The chemical problem here is a helical surface with two characters. A greasy groove runs between its helices, lined by aliphatic, methionine and phenylalanine side chains. Beside it lie glutamates and lysines, with polar groups on the connecting loops. A binder has to fill the groove with nonpolar bulk while satisfying the charged and polar groups around it. The target is the C-terminal domain of the sporulation initiation factor Spo0A from Erysipelotrichaceae, and the binder is a nanobody. Spo0A is the regulator that commits certain bacteria to forming spores.

Structures and outcomes alike are computed, not measured: each verdict on binding reflects how a structure prediction model judged the interface.

Target sequence: MKFDGKYDKVIQEIAEEEGITVQDVRIYMEEAIEKAYSANNPSFMKMFGYKKPTIEEFIEIVTMNLQKSRS

Starting nanobody: QVQLVESGGGLVQAGGSLRLSCAASGYTSSIFLMGWFRQAPGKEREGVAAMISAGGRTLYADSVKGRFTISRDKGKNTVYLQMDSLKPEDTATYYCAAVLWRDISPDLYHWGQGTQVTVSS

The two are predicted to dock like this:
């Protein structure tokens, strides 16, 4: 899967609304993903293929659930 | 904890319109995305429409494009789903959903209780 800055604008907009840097947004999202991954919840693990997702993979899966593109 | 409360469901004839509302409270500044899913009996829950909180980008399932419109109030804590040109196939329980970016739910989404939409032919 190729993400070549696909979600940079989304992350930039979060940073602007929160009044923090893009790097801070990435740090906070990585921490949240790590916490969720470390909780070893079956639904979360199955959704991301039993691997810790990157920030971009997290955003992709969250937004792609609307399209149900797996068929 | 974010709490989501839906309203606006009901019974409507095919070709008619309904407007759903979802009010969020709690940790609303942490919301990444709010949107709507639906589930008909015997079917899997499917996405309908969503809005990314930062920047307000909208996302739609192909089956509802051009008929449904997601919007929000000035405070960004309430999202609306305007449903026009309703078809019997749109009959389902509609659930408001939110995804947080600082505190991720075990099921990924925080869910409302659901509101029934029934479209008669």
């Amino acid at each position: 899967m190729k993400f070549d800055g696909k979600y940079d604008k989304v992350i930039q907009e979060i940073a602007e609304e929160e009044g923090i840097t893009v790097q801070d947004v990435r740090i906070y999202m990585e921490e949240a993903i790590e916490k969720a991954y470390s909780a070893n919840n079956p639904s979360f693990m199955k959704m991301f293929g039993y691997k810790k997702p990157t920030i971009e993979e997290f955003i992709e899966i969250v937004t792609m659930n609307l399209q149900k593109s797996r068929s | 904890q974010v709490q989501l409360v839906e309203s606006g469901g009901g019974l409507v004839q095919a070709g008619g319109s309904l407007r759903l509302s979802c009010a969020a409270s709690g940790y609303t500044s942490s919301i990444f995305l709010m949107g709507w899913f639906r589930q008909a009996p015997g079917k899997e829950r499917e996405g309908v429409a969503a809005m990314i909180s930062a920047g307000g980008r909208t996302l739609y399932a192909d089956s509802v494009k051009g008929r449904f419109t997601i919007s929000r109030d000035k405070g960004k804590n309430t999202v609306y789903l305007q449903m026009d040109s309703l078809k019997p196939e749109d009959t389902a329980t509609y659930y408001c959903a939110a995804v947080l970016w600082r505190d991720i739910s075990p099921d990924l989404y925080h869910w409302g209780q659901g509101t029934q939409v029934t479209v008669s032919s």

Residues are numbered sequentially along each chain, not by an antibody scheme. In the starting model, CDR3 supplies much of the groove contact: V99, W101, I104 and L108 reach target residues including I14, Y28, I33, F58 and V62. F32 in CDR1 covers V10 and I14, and framework K76 forms a salt bridge with E17.

### Design 1: I52Y/A54T/L100R

Two mutations fell in CDR2 and one in CDR3. I52 made only slight contact with the target's V10 and T63, A54 rested against E13 and I14, and L100 grazed F58.

The combination is expected to enhance affinity, and it became the incumbent. Y52 now lay firmly against V10 and T63 and hydrogen-bonded to T63. T54 touched E13 and E17, while R100 still only grazed F58. F32 also gained F58, and L33 gained V62 and T63. A plausible reason is that tyrosine offers both an aromatic face and a polar hydroxyl to a mixed patch, though the three changes were not separated.

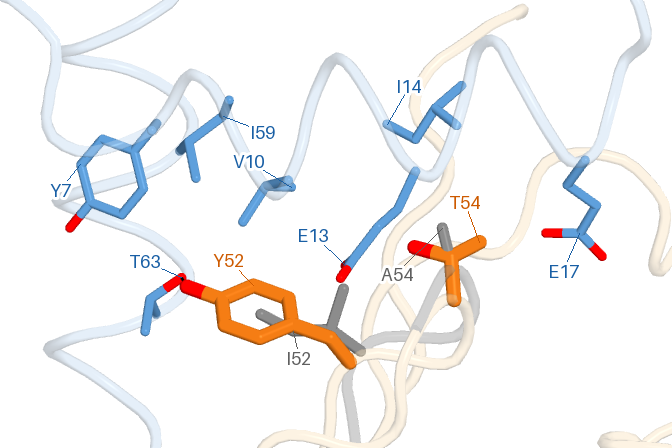
Close-up of I52Y and A54T near target residues V10, E13, E17 and T63, with old side chains in gray, new ones in orange and the target in blue. These views use one predicted model apiece and draw its polar contacts as dashes; the discussion ignores those that don't recur across predictions.

### Design 2: R100Q/L108M/Y109R

All three mutations were in CDR3. R100 brushed F58. L108 was buried among F44, M47, F48, F58 and V62, and Y109 touched V62 and L66 while hydrogen-bonding to the backbone of V62.

The modelled interface deteriorated sharply, and the incumbent stayed. M108 kept most of its neighbors but lost V62, and R109 touched only N65. The framework also lost its backbone hydrogen bonds to L66 and K68. Replacing an aromatic residue with a charged one beside V62 and L66 probably contributed.

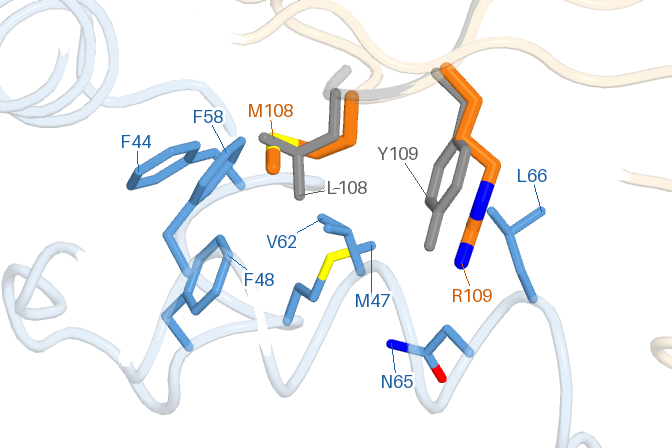
Close-up of L108M and Y109R with target residues F44, M47, F58, V62, N65 and L66.

### Design 3: T54H/G55F/L59S/D103V

Three mutations were in CDR2 and one in CDR3. T54 touched E13 and E17, G55 came just within reach of E13, L59 rested on Q67, and D103 skimmed A32.

This was a poorer predicted binder, so the incumbent was kept. H54 held E13 but not E17, F55 gained K9 and V10, S59 added a hydrogen bond to Q67, and V103 changed little. Elsewhere, L108 lost F58. The local gains do not explain the decline, and the contacts do not show which mutation caused it.

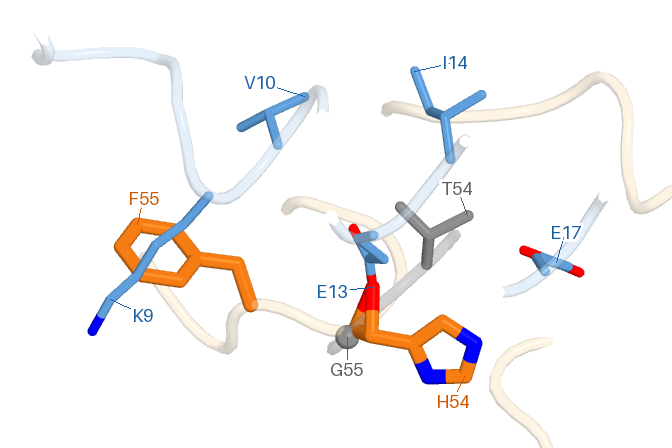
Close-up of T54H and G55F with target residues K9, V10, E13 and E17.

### Design 4: Y52F/R102L/I104Y/L108R

One CDR2 mutation joined three in CDR3. Y52 contacted V10 and T63, with its hydrogen bond to T63. R102 lay on Y28, I104 sat among A32, I33, A36 and F58, and L108 filled the pocket formed by F44, M47, F48, F58 and V62.

The predicted effect was strongly negative, and the incumbent did not change. The model no longer gave a reliable placement, so no new contacts can be read. Putting arginine's charge into the nonpolar pocket around position 108 is a likely contributor.

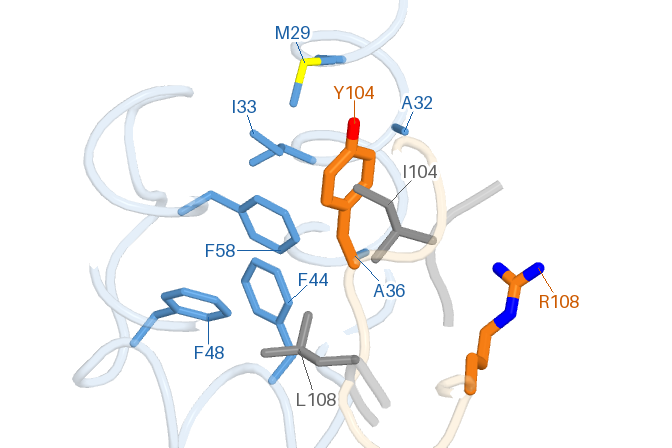
Close-up of I104Y and L108R with target residues A32, I33, F44, F48 and F58.

### Design 5: S53L

This single CDR2 mutation replaced a serine that had no lasting contact with the target.

The change is expected to help, and the design became the new incumbent. Yet L53 made no steady contact either, while L33 lost T63 and T54 lost E17. The contacts do not explain the improvement.

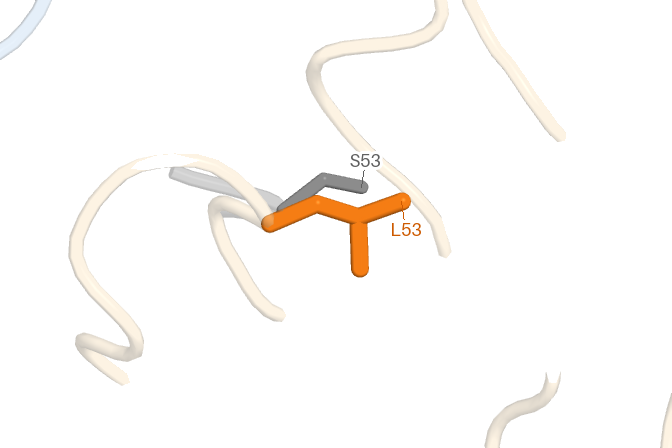
Close-up of S53L, with no target residue close enough to be drawn.

### Design 6: S105P

S105, in CDR3, likewise had no steady target contact before it was changed to proline.

Predicted affinity was essentially unchanged, and the incumbent stayed. P105 remained clear of the target, although neighboring P106 gained a backbone-to-backbone hydrogen bond with F44. That extra bond brought no overall predicted benefit.

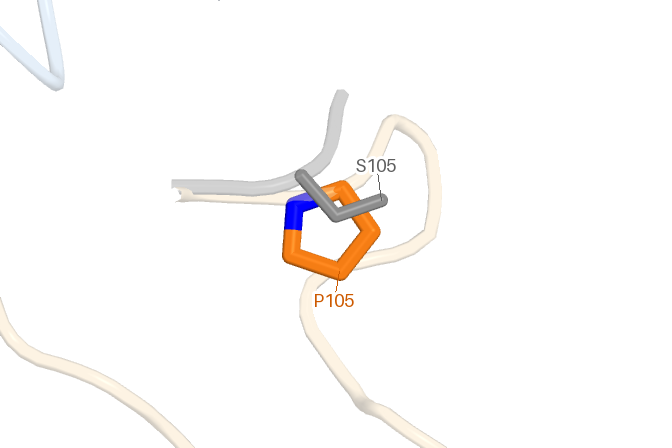
Close-up of S105P, with no target residue close enough to be drawn.

### Design 7: Y52F/R100N/R102E/I104F

This set again paired position 52 in CDR2 with CDR3 changes. Y52 contacted V10 and T63 and hydrogen-bonded to T63; R100 grazed F58, R102 covered Y28, and I104 nestled against A32, I33 and F58.

It is expected to reduce affinity severely, so the incumbent held. F52 kept its two neighbors but lost the hydrogen bond. N100 lost its slight contact, E102 met Y28 and A32 only lightly, and F104 kept the old contacts of I104. F32 also lost V10. The missing hydroxyl at position 52 may be part of the cause, but the four changes cannot be untangled.

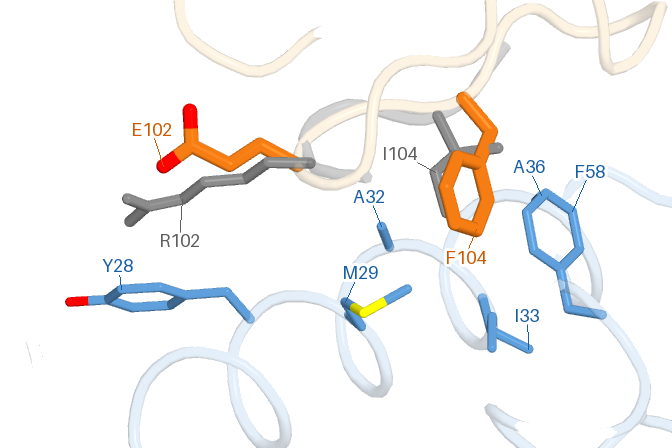
Close-up of R102E and I104F with target residues Y28, A32, I33 and F58.

### Design 8: D103A

D103, in CDR3, did no more than skim A32.

The prediction came out level, leaving the incumbent in place. A103 met A32 just as lightly, and framework E46 lost a hydrogen bond to S69. The aspartate's charge seems to have had little work to do here.

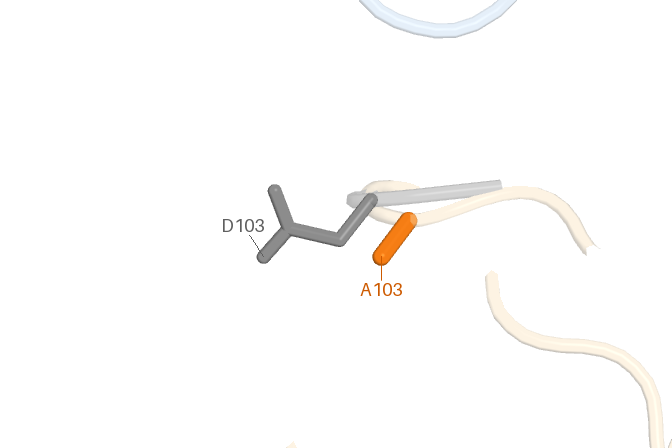
Close-up of D103A, with no target residue close enough to be drawn.

### Design 9: L33R/T54N/W101F/P106D

These mutations spanned all three CDRs. L33 lay on V62 and L66, T54 on E13 and I14, and P106 on A39 and N41. W101 covered I14, E18, V25, Y28 and M29.

The result was a far poorer predicted binder, and the incumbent remained. Again the placement was too uncertain for contacts to be read. L33R is a reasonable suspect, since it sets a charge against nonpolar V62 and L66, but the other changes may share the blame.

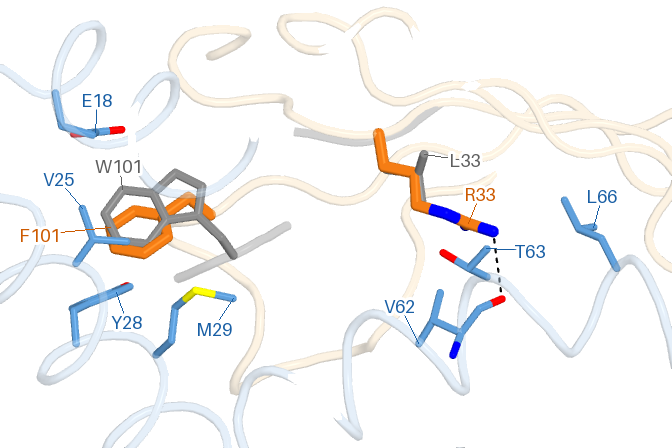
Close-up of L33R and W101F with target residues E18, Y28, M29, V62 and L66.

### Design 10: A50M/T54V/R100I/W101Y

Two mutations were in CDR2 and two in CDR3. A50 touched L66, T54 met E13 and I14, and R100 grazed F58. W101 spanned I14, E18, V25, Y28 and M29.

The modelled interface deteriorated, and the incumbent was retained. Y101 kept every neighbor of the tryptophan and added a hydrogen bond to E18, while V54 held E13 and I14 and gained E17. M50, however, moved onto V62, T63 and M64, and both L33 and F37 lost L66. The larger side chain at position 50 may have disturbed that close fit.

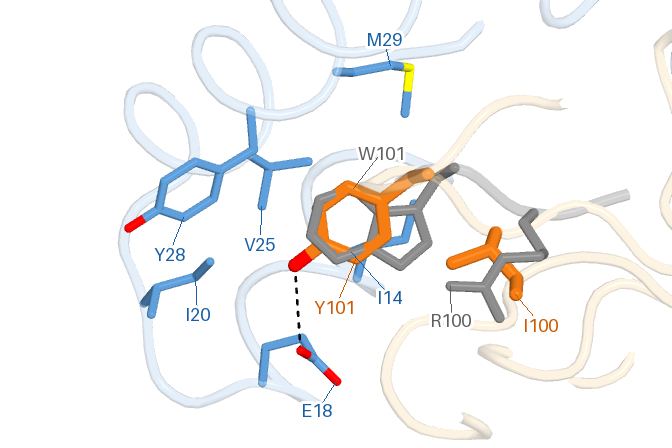
Close-up of R100I and W101Y with target residues I14, E18, V25, Y28 and M29.

### Design 11: R102L

R102, in CDR3, lay against the ring of Y28.

This mutation is expected to be neutral, and the incumbent stayed. L102 kept the contact with Y28, which suggests that a nonpolar side chain can cover this aromatic residue as well as arginine does.

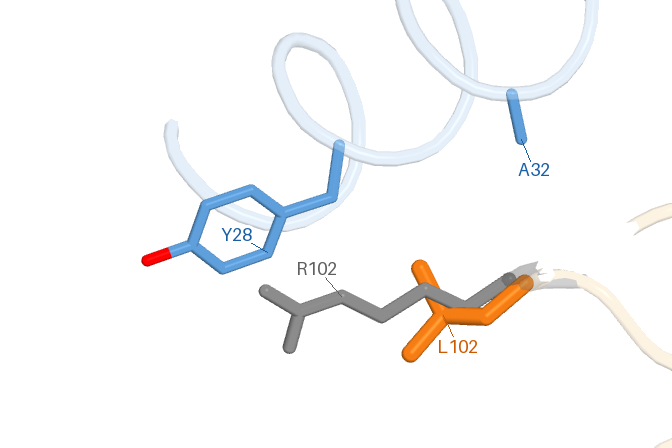
Close-up of R102L with target residues Y28 and A32.

### Design 12: T54D/R57I/A97R/R102T

Two CDR2 and two CDR3 positions changed. T54 touched E13 and I14. R57 formed a salt bridge with E13 despite lying close to the like charge of K9. A97 just reached L66, and R102 covered Y28.

Predicted binding fell steeply, and the incumbent was unchanged. The whole binder shifted on the target. D54 still touched E13, I57 had only slight contact with Y7, R97 lay on L66, and T102 kept Y28. Charge offers a likely reason: the mutations removed a positive partner of E13 and placed a negative residue beside it.

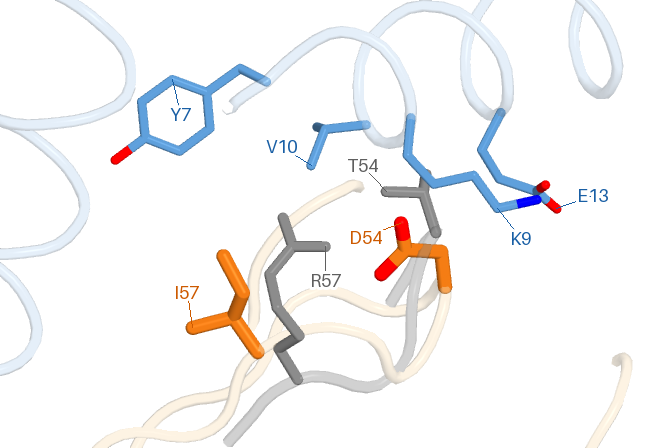
Close-up of T54D and R57I with target residues Y7, K9 and E13, the old binder laid onto the new pose.

### Design 13: Y52I/T54A/I104P

Y52 contacted V10 and T63 and hydrogen-bonded to T63. T54, also in CDR2, touched E13 and I14, and I104 in CDR3 met A32, I33 and F58.

The predicted effect was strongly negative, so the incumbent survived. I52 kept only V10, and P104 kept only A32, while A54 held both of its predecessor's contacts. F32 lost V10 and I14 as well. The lost nonpolar contact at position 104 probably mattered, alongside the lost hydrogen bond at position 52.

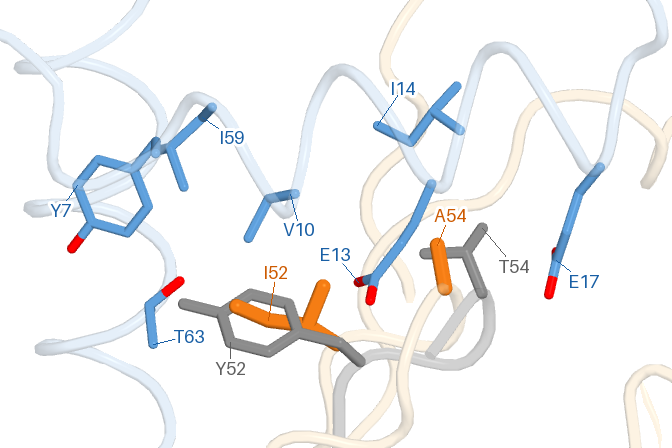
Close-up of Y52I and T54A with target residues V10, E13, I14 and T63.

### Design 14: A50F

A50, in CDR2, made a small contact with L66.

Changing it alone is expected to hurt, and the incumbent was kept. F50 touched both T63 and L66, but L33 and F37 lost L66, and F32 lost I59. The ring's added bulk seems to have cost more contact around it than it gained.

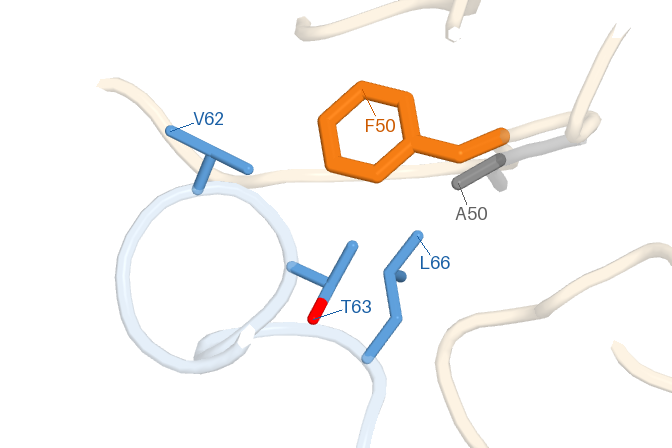
Close-up of A50F with target residues V62, T63 and L66.

### Design 15: F32W/V99Y/P106E/L108Y

F32, in CDR1, covered V10, I14, F58 and I59. The other three were in CDR3: V99 lay on F58 and V62, P106 on A39 and N41, and L108 in the pocket of F44, M47, F48, F58 and V62.

This was a much poorer predicted binder, and the incumbent stood. W32 lost F58, Y99 exchanged F58 for L66, and E106 formed a backbone hydrogen bond to N41. Y108 bonded to the backbone of S43 but lost F48, F58 and V62. Trading leucine for a larger, more polar residue probably left the greasy pocket less well filled.

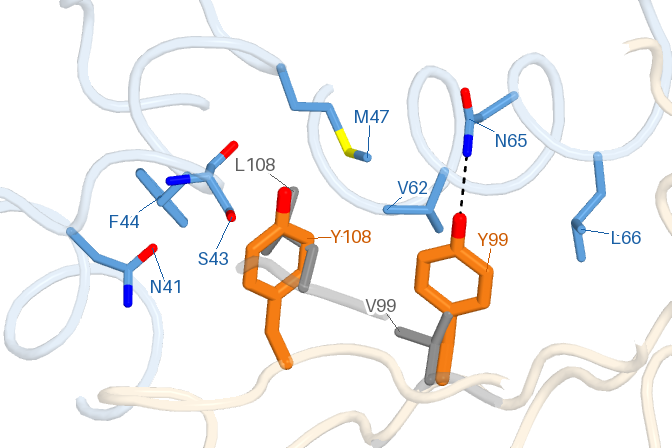
Close-up of V99Y and L108Y with target residues S43, F44, M47, V62 and L66.

### Design 16: A97S

A97, at the start of CDR3, only just reached L66.

The swap is expected to make no real difference, so the incumbent remained. S97 met L66 equally lightly, in keeping with how small the chemical change was.

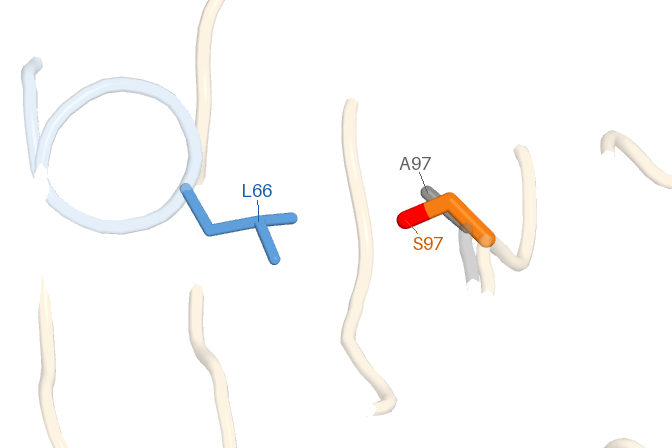
Close-up of A97S with target residue L66.

### Design 17: T54A/W101Y/R102L/S105P

One CDR2 mutation joined three in CDR3. T54 touched E13 and I14, W101 spanned I14, E18, V25, Y28 and M29, R102 lay on Y28, and S105 had no steady contact.

The modelled interface improved, making this the new incumbent. A54 touched E13 and E17 and gained a backbone hydrogen bond to E17. Y101 kept all its predecessor's neighbors except V25, L102 stayed on Y28, and P105 just reached F44. F32 lost V10. Since R102L and S105P were each neutral alone, the gain may owe more to T54A, W101Y or the combination, but no variant isolates it.

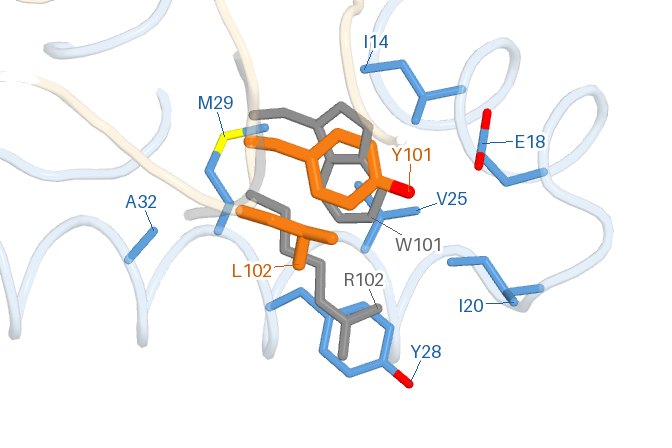
Close-up of W101Y and R102L with target residues I14, E18, Y28 and M29.

### The best design

The last incumbent was the best overall, and it is a far better predicted binder than the starting nanobody. It carries I52Y, S53L, L100R, W101Y, R102L and S105P, with position 54 back to its original alanine. The model is confident in its interface.

Final sequence: QVQLVESGGGLVQAGGSLRLSCAASGYTSSIFLMGWFRQAPGKEREGVAAMYLAGGRTLYADSVKGRFTISRDKGKNTVYLQMDSLKPEDTATYYCAAVRYLDIPPDLYHWGQGTQVTVSS

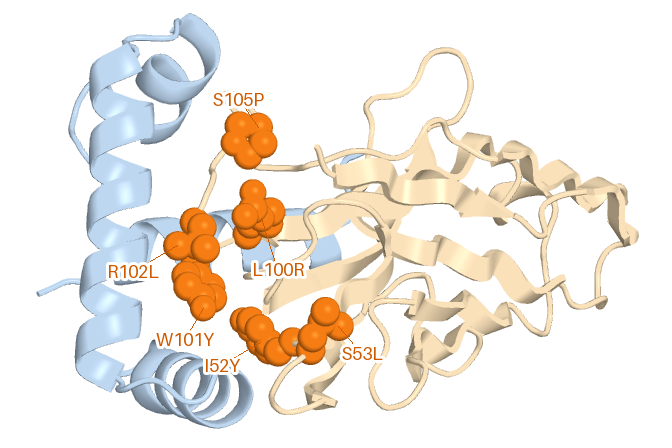
The whole final complex, with the target in pale blue, the binder in pale orange and the side chains that differ from the start as orange spheres.

### What this target wants from a binder

The predictions favor a nonpolar core. L108 fills the pocket of F44, M47, F48, F58 and V62, and I104 covers A32, I33, A36 and F58. Every set that replaced either one fared far worse, though always alongside other changes. F32, L33 and V99 extend this surface, and the few substitutions tried there also came in failing sets. A charge at position 33 or 108 looks especially risky.

Position 50 calls for a small residue: phenylalanine alone was predicted to hurt, and methionine appeared in a poorer set. Position 52 seems to suit tyrosine, which pairs contact with V10 and T63 with a hydrogen bond to T63. Sets with phenylalanine or isoleucine there did badly, but neither was tested alone.

At position 101, a large aromatic residue facing I14, E18, Y28 and M29 is favored. Tyrosine appeared in both a better and a worse set, so its own effect remains open. Position 102 tolerates leucine over Y28, and position 54 works with alanine in the best design. Near E13, keeping R57 and avoiding added negative charge is the cautious choice.

At the edge, Y109 bonds to V62 and N65, while the framework pairs through its backbone with L66 and K68; changes that disturb this region are best avoided. Positions 97, 103 and 105 tolerated the small single changes tried. S53L is expected to help for reasons the contacts do not reveal, so it is a result to use without building a rule on it.